Our target is a helix-turn-helix domain of the AraC/XylS type from an unclassified Paenibacillus. Proteins of this family typically bind DNA and regulate transcription.

The target sequence is: MDWLARMNRAMDYIEMNLTEEIEVDKVAQKACCSSHQFLRMFSYITNVTLTEYIRRRRLTLAAIDLQNNKAKVIDIAFKYGYESPVIFVRAFQLMHGVTPAKVRQEVIELKAYPRLSFHN

We start from an 87-residue minibinder: SNGLSPEEQRAVDLKRDIKILKKYIKEVKVELKSVKAKLKAAKEEEAKEGTPEAIRERKAYQYQVRILKKLLHLFRVFLKESKEKLN

The site includes two helical stretches of the target, one bearing Trp3, Leu4, Arg6 and Met7, the other Gln37, Arg40, Met41, Tyr44 and Ile45. Loop residues such as Asp2, Cys33 and Phe118 complete it.

All the structures and outcomes here are a model's predictions, plausible but untested by experiment. Each round swaps binder residues in the working design, the best one so far. At the outset, the model cannot place the binder on the target with confidence.

## Round 1: positions 27, 31 and 78

We begin with Glu27Lys and Glu31Leu in the binder's first helix and Phe78His in its second. The variant ranks worse. It sheds two negative charges and gains a positive one, but neither design has a dependable pose, so contacts cannot tell us why.

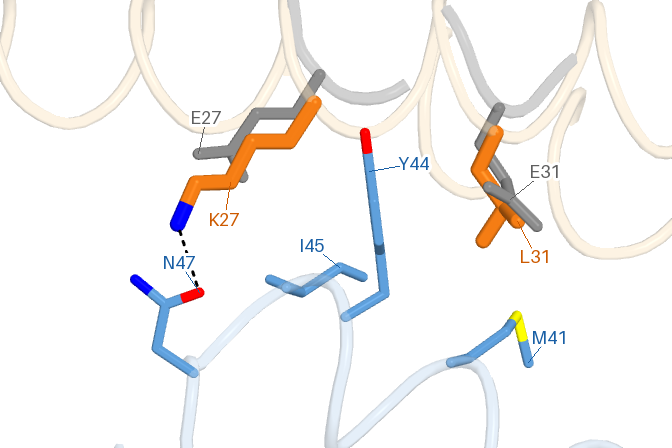
Glu27Lys and Glu31Leu near target Met41, Tyr44 and Ile45, with old side chains in gray, new ones in orange and target residues in blue. In every panel, a dashed line is a polar contact in that particular model; a bond that most other predictions lack is treated as absent in the text.

## Round 2: positions 27, 71 and 74

Next come Glu27Arg, Leu71Lys and Leu74His, and the design ranks lower. Two leucines on the second helix become polar, which may remove useful hydrophobic surface. With the placement still uncertain, that is only a guess.

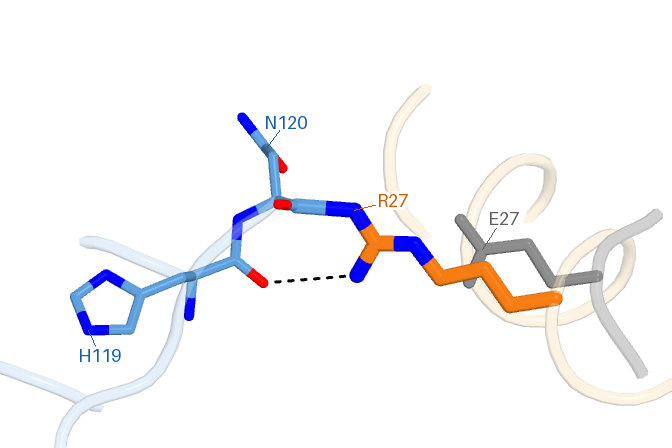
Glu27Arg with target His119 and Asn120, the old binder overlaid on the new pose.

## Round 3: positions 28, 68 and 74

Val28Pro, Leu68Ile and Leu74Lys together come out behind in the prediction. Proline lacks the backbone NH that a helix uses for hydrogen bonding, so it is a suspect, but we have three swaps and no reliable interface to inspect.

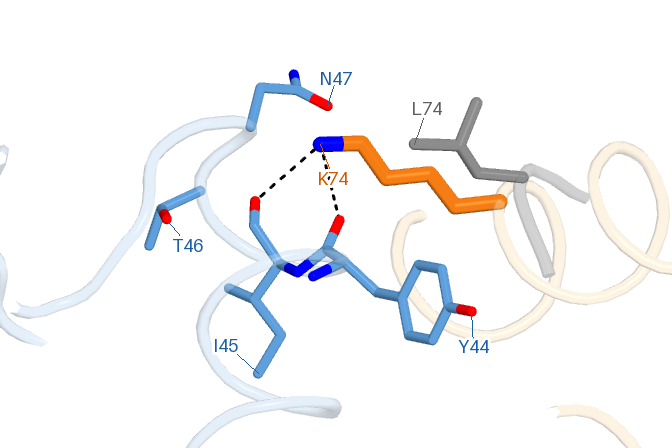
Leu74Lys near target Tyr44, Ile45, Thr46 and Asn47, the old binder overlaid on the new pose.

## Round 4: positions 28, 70 and 74

With Val28Gln, Lys70Ser and Leu74Met, the binder is predicted to bind worse. Position 74 stays hydrophobic this time, while 28 turns polar and 70 loses its long, charged side chain. The pose remains unresolved, and so does the cause.

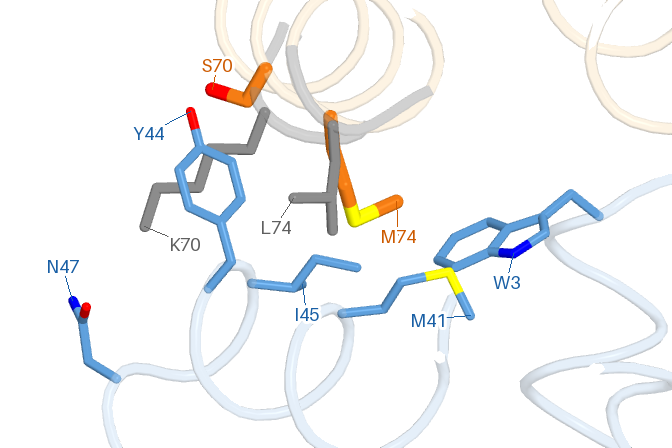
Leu74Met and Lys70Ser with target Trp3, Met41, Tyr44 and Ile45.

## Round 5: positions 64, 71 and 78

Now take Gln64Lys, Leu71Lys and Phe78Tyr, all on the second helix. This combination ranks worse and gives no trustworthy pose to explain it. We still have the starting sequence as our working design.

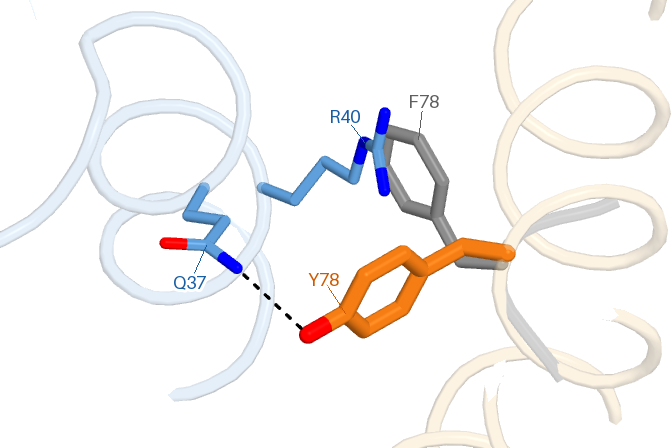
Phe78Tyr beside target Gln37 and Arg40, the old binder overlaid on the new pose.

## Round 6: position 27

Here is a single swap, Glu27Trp, and it ranks better. The model now settles on a pose, with the new tryptophan lying against target Met1, Trp3 and Leu4. Its broad ring plausibly gives this hydrophobic patch something to rest on. We carry Trp27 forward.

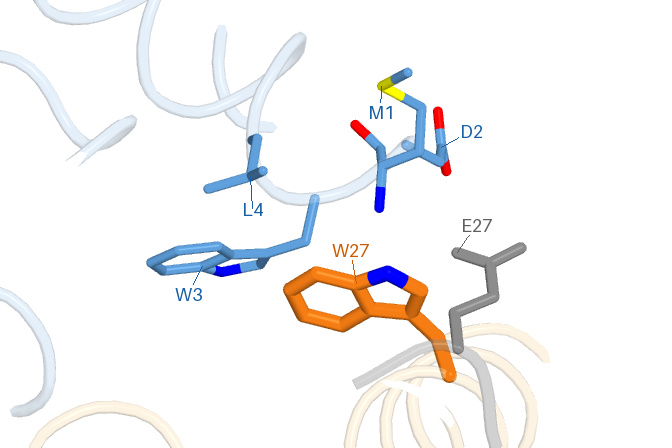
Glu27Trp with target Met1, Asp2, Trp3 and Leu4.

## Round 7: position 48

Lys48Arg leaves the ranking essentially unchanged. Neither side chain makes lasting contact with the target, and the positive charge is conserved, so there is little reason to expect a difference. We keep Lys48.

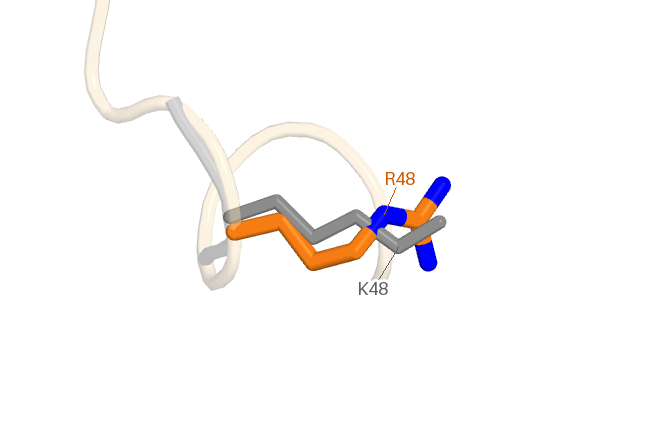
Lys48Arg, with no target residue near enough to draw.

## Round 8: positions 27, 71 and 74

Combine Trp27Val, Leu71Asp and Leu74Phe, and the design is predicted to bind far more weakly. The model can no longer place it reliably.

Consider what these positions do in the working design. Trp27 covers the target's N-terminal patch, Leu71 sits against target Trp3 and Ile45, and Leu74 against Met41 and Tyr44. Shrinking the first and putting a carboxylate at the second could each be costly, though their effects cannot be separated here.

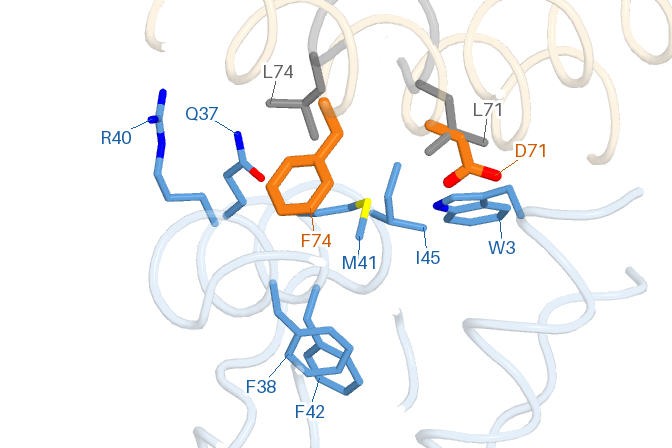
Leu74Phe and Leu71Asp among target Trp3, Arg40, Met41 and Ile45, the variant overlaid on the earlier pose.

## Round 9: positions 27, 60 and 75

Trp27Glu, Ala60Ser and Phe75Trp come out far ahead in the prediction, and the binder shifts on the target. The restored Glu27 trades hydrophobic packing for a hydrogen bond to target Trp3 and a salt bridge with Arg6. Where Phe75 met only Trp3, the larger Trp75 also reaches Gln37 and Met41. Ser60 just grazes target His119.

In the new pose, binder Tyr24 gives up its hydrogen bond to Arg6 for one to the backbone of Cys32, and Val28 settles against Trp3. Binder Glu31 ends up near the like-charged Asp2.

The starting sequence also has Glu27, so the advance over it must come from the swaps at 60 and 75. The contacts suggest Trp75, but no variant tests it alone. All three swaps enter the working design.

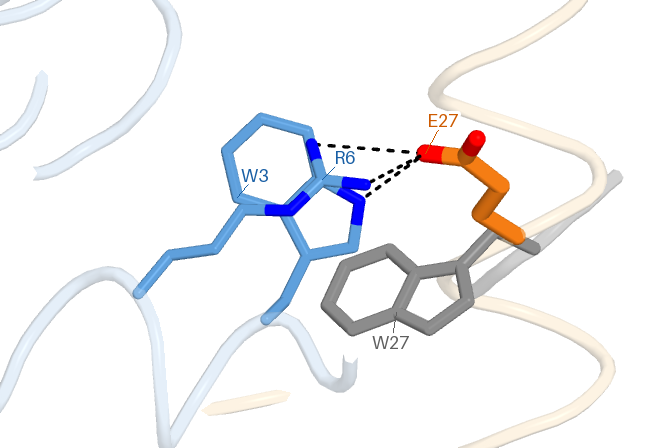
Trp27Glu with target Trp3 and Arg6, the old binder overlaid on the new pose.

## Round 10: positions 27, 67 and 78

The swaps are Glu27Gln, Ile67Leu and Phe78Tyr, and the result ranks far lower. Gln27 hydrogen-bonds to target Trp3 and Arg6 but, being neutral, cannot form the salt bridge. Leu67 keeps Leu4 and Phe118 while losing the isoleucine's hold on Met7 and Ile45.

Tyr78 stays against Gln37 and Arg40 and adds a hydrogen bond to His36, and neighboring binder contacts rearrange. The lost charge pair and thinner packing may well outweigh the new hydrogen bonds, but we cannot single out one swap.

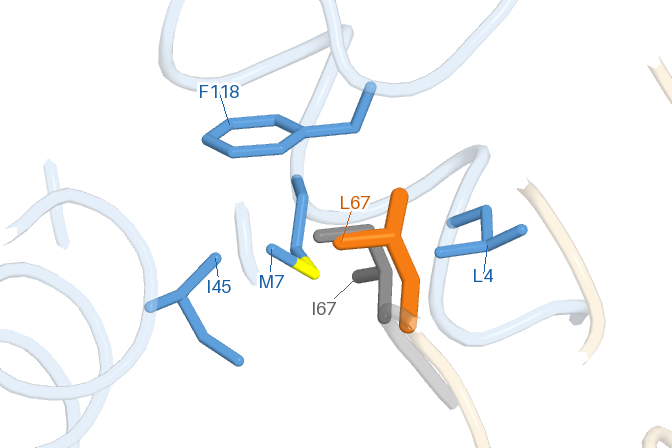
Ile67Leu among target Leu4, Met7, Ile45 and Phe118.

## Round 11: position 71

On its own, Leu71Lys is predicted to bind far worse. The leucine rests against target Trp3 and Met41; with lysine, the model finds no convincing pose. The likely problem is the cost of taking a charge out of water and into nonpolar surroundings. That may also have contributed in rounds 2, 5 and 8, which all put a charge here.

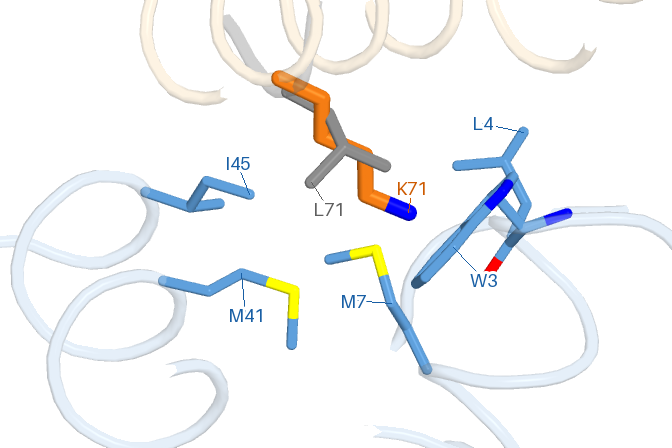
Leu71Lys among target Trp3, Leu4, Met7, Met41 and Ile45, the variant overlaid on the earlier pose.

## Round 12: position 71

Leu71Gln ranks worse, though less drastically than the lysine. Glutamine keeps Met41 and picks up Ile45, but lets go of target Trp3. Nearby, binder Ile67 loses Met7 while Trp75 gains Cys33. A neutral amide is probably easier to bury than a charge, yet still a poorer match for this surface than leucine.

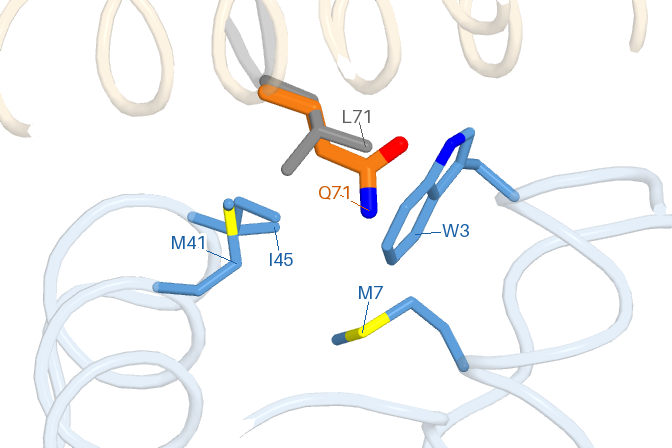
Leu71Gln with target Trp3, Met7, Met41 and Ile45.

## Round 13: positions 24, 28 and 64

With Tyr24Pro, Val28Thr and Gln64Tyr, the design falls far behind in the prediction, and its placement becomes uncertain. The original Tyr24 and Val28 both touch target Trp3, Tyr24 also hydrogen-bonds to the Cys32 backbone, and Gln64 lies against Leu4 and His119. Proline removes a ring contact and may distort the first helix, but either accompanying swap could share the blame.

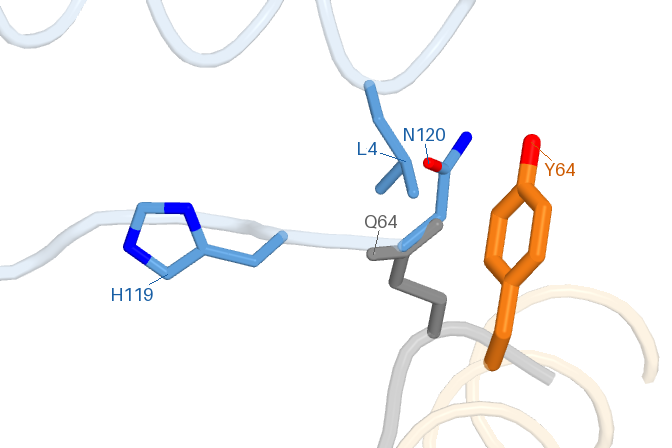
Gln64Tyr with target Leu4, His119 and Asn120.

## Round 14: position 68

Leu68Met exchanges one hydrophobic residue for another, and it is predicted to bind far more weakly. Leucine sits against target Leu4, whereas methionine only brushes Leu4 and Trp3.

On the binder's other helix, Glu27 loses both its hydrogen bond to Trp3 and its salt bridge with Arg6. Glu31 is no longer close to Asp2, but any relief from repulsion is evidently too little. Leucine's compact, branched shape seems to help seat this whole part of the interface.

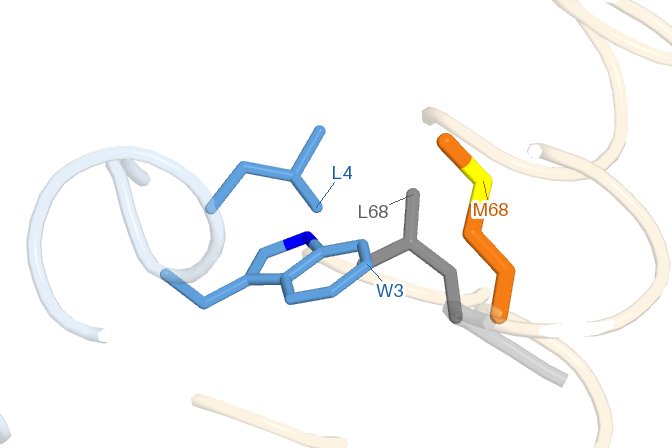
Leu68Met beside target Trp3 and Leu4.

## Round 15: position 70

Lys70Arg ranks lower. Both side chains lie along target Tyr44 and Ile45, and arginine adds a hydrogen bond to the Tyr44 backbone. The contacts do not account for the decline, and they remind us that an added hydrogen bond need not improve a design.

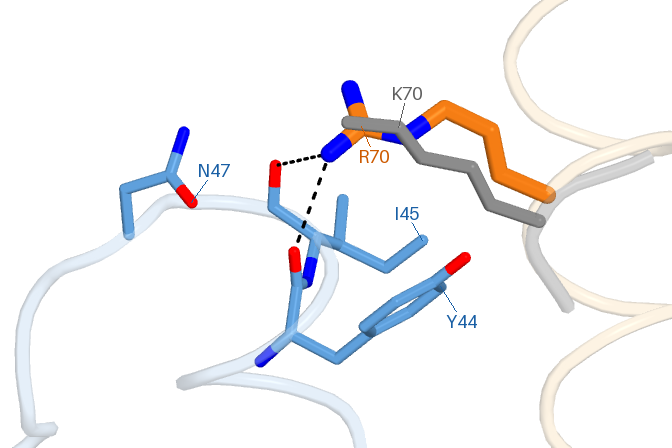
Lys70Arg with target Tyr44, Ile45 and Asn47.

## Round 16: positions 5, 24 and 78

Ser5Thr, Tyr24Phe and Phe78Met together rank higher. Position 5, in a binder loop, has no persistent target contact before or after. Without the hydroxyl, Phe24 gives up the hydrogen bond to Cys32, but it keeps target Trp3 and gains packing with Cys33 and Gln37. Met78 takes over the phenylalanine's contacts with Gln37 and Arg40, and binder Leu74 now reaches Arg40 too.

A closer fit in this region is a reasonable explanation, though the credit belongs to the set. We carry all three forward.

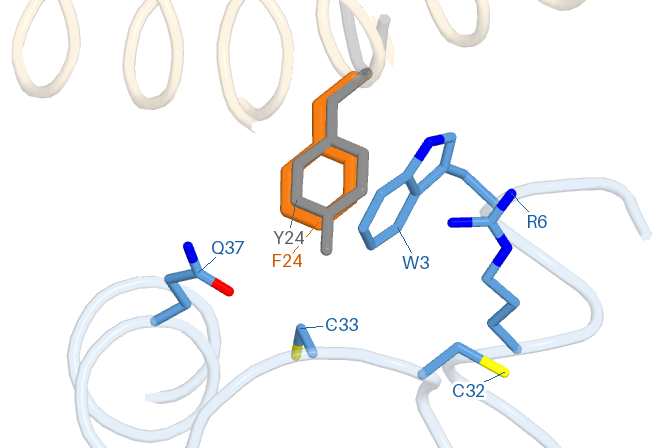
Tyr24Phe with target Trp3, Arg6, Cys32, Cys33 and Gln37.

## Round 17: position 71

Leu71Phe is predicted to bind worse. The ring keeps target Trp3 and Met41 and extends to Met7 and Ile45, while binder Ile67 loses Met7. The extra bulk may simply crowd out a neighbor. Taken with the lysine and glutamine results, this suggests that both size and hydrophobicity matter here.

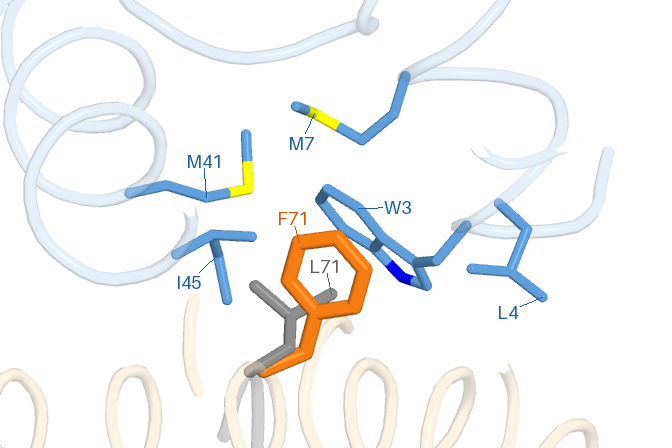
Leu71Phe among target Trp3, Leu4, Met7, Met41 and Ile45.

## The design and its target

The best design overall is the one from round 16: SNGLTPEEQRAVDLKRDIKILKKFIKEVKVELKSVKAKLKAAKEEEAKEGTPEAIRERKSYQYQVRILKKLLHLWRVMLKESKEKLN

It differs from the start by Ser5Thr, Tyr24Phe, Ala60Ser, Phe75Trp and Phe78Met. It ranks far better, and the model is confident of its interface.

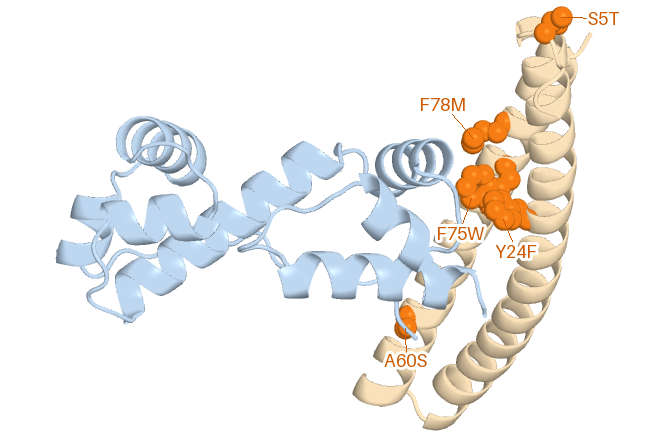
The whole final complex, target in pale blue and binder in pale orange, with side chains that differ from the start as orange spheres.

So what does this target want? The predictions favor a hydrophobic face on the binder's second helix. Ile67 meets target Leu4, Met7 and Ile45, Leu68 meets Leu4, and Leu71 meets Trp3 and Met41. The evidence is most direct at 68 and 71, where leucine beats each single swap tried. Farther along, Leu74 covers Arg40, Met41 and Tyr44, the large ring of Trp75 spans Trp3, Gln37 and Met41, and Met78 rests on Gln37 and Arg40.

On the first helix, the predictions favor an aromatic at 24 and a small hydrophobic residue at 28, both against target Trp3, with glutamate at 27 to pair with Arg6. These preferences are less certain, since they rest on combined swaps. At the rim, binder Lys70 lies along Tyr44 and Ile45, and Glu81 forms a salt bridge with Arg40.

The predictions argue against charge, polarity or extra bulk at 71, methionine at 68 and arginine at 70, and more tentatively against proline within the first helix. Above all, they favor well-fitted side chains around the target's Trp3, Leu4 and Met41 that leave their neighbors' contacts intact.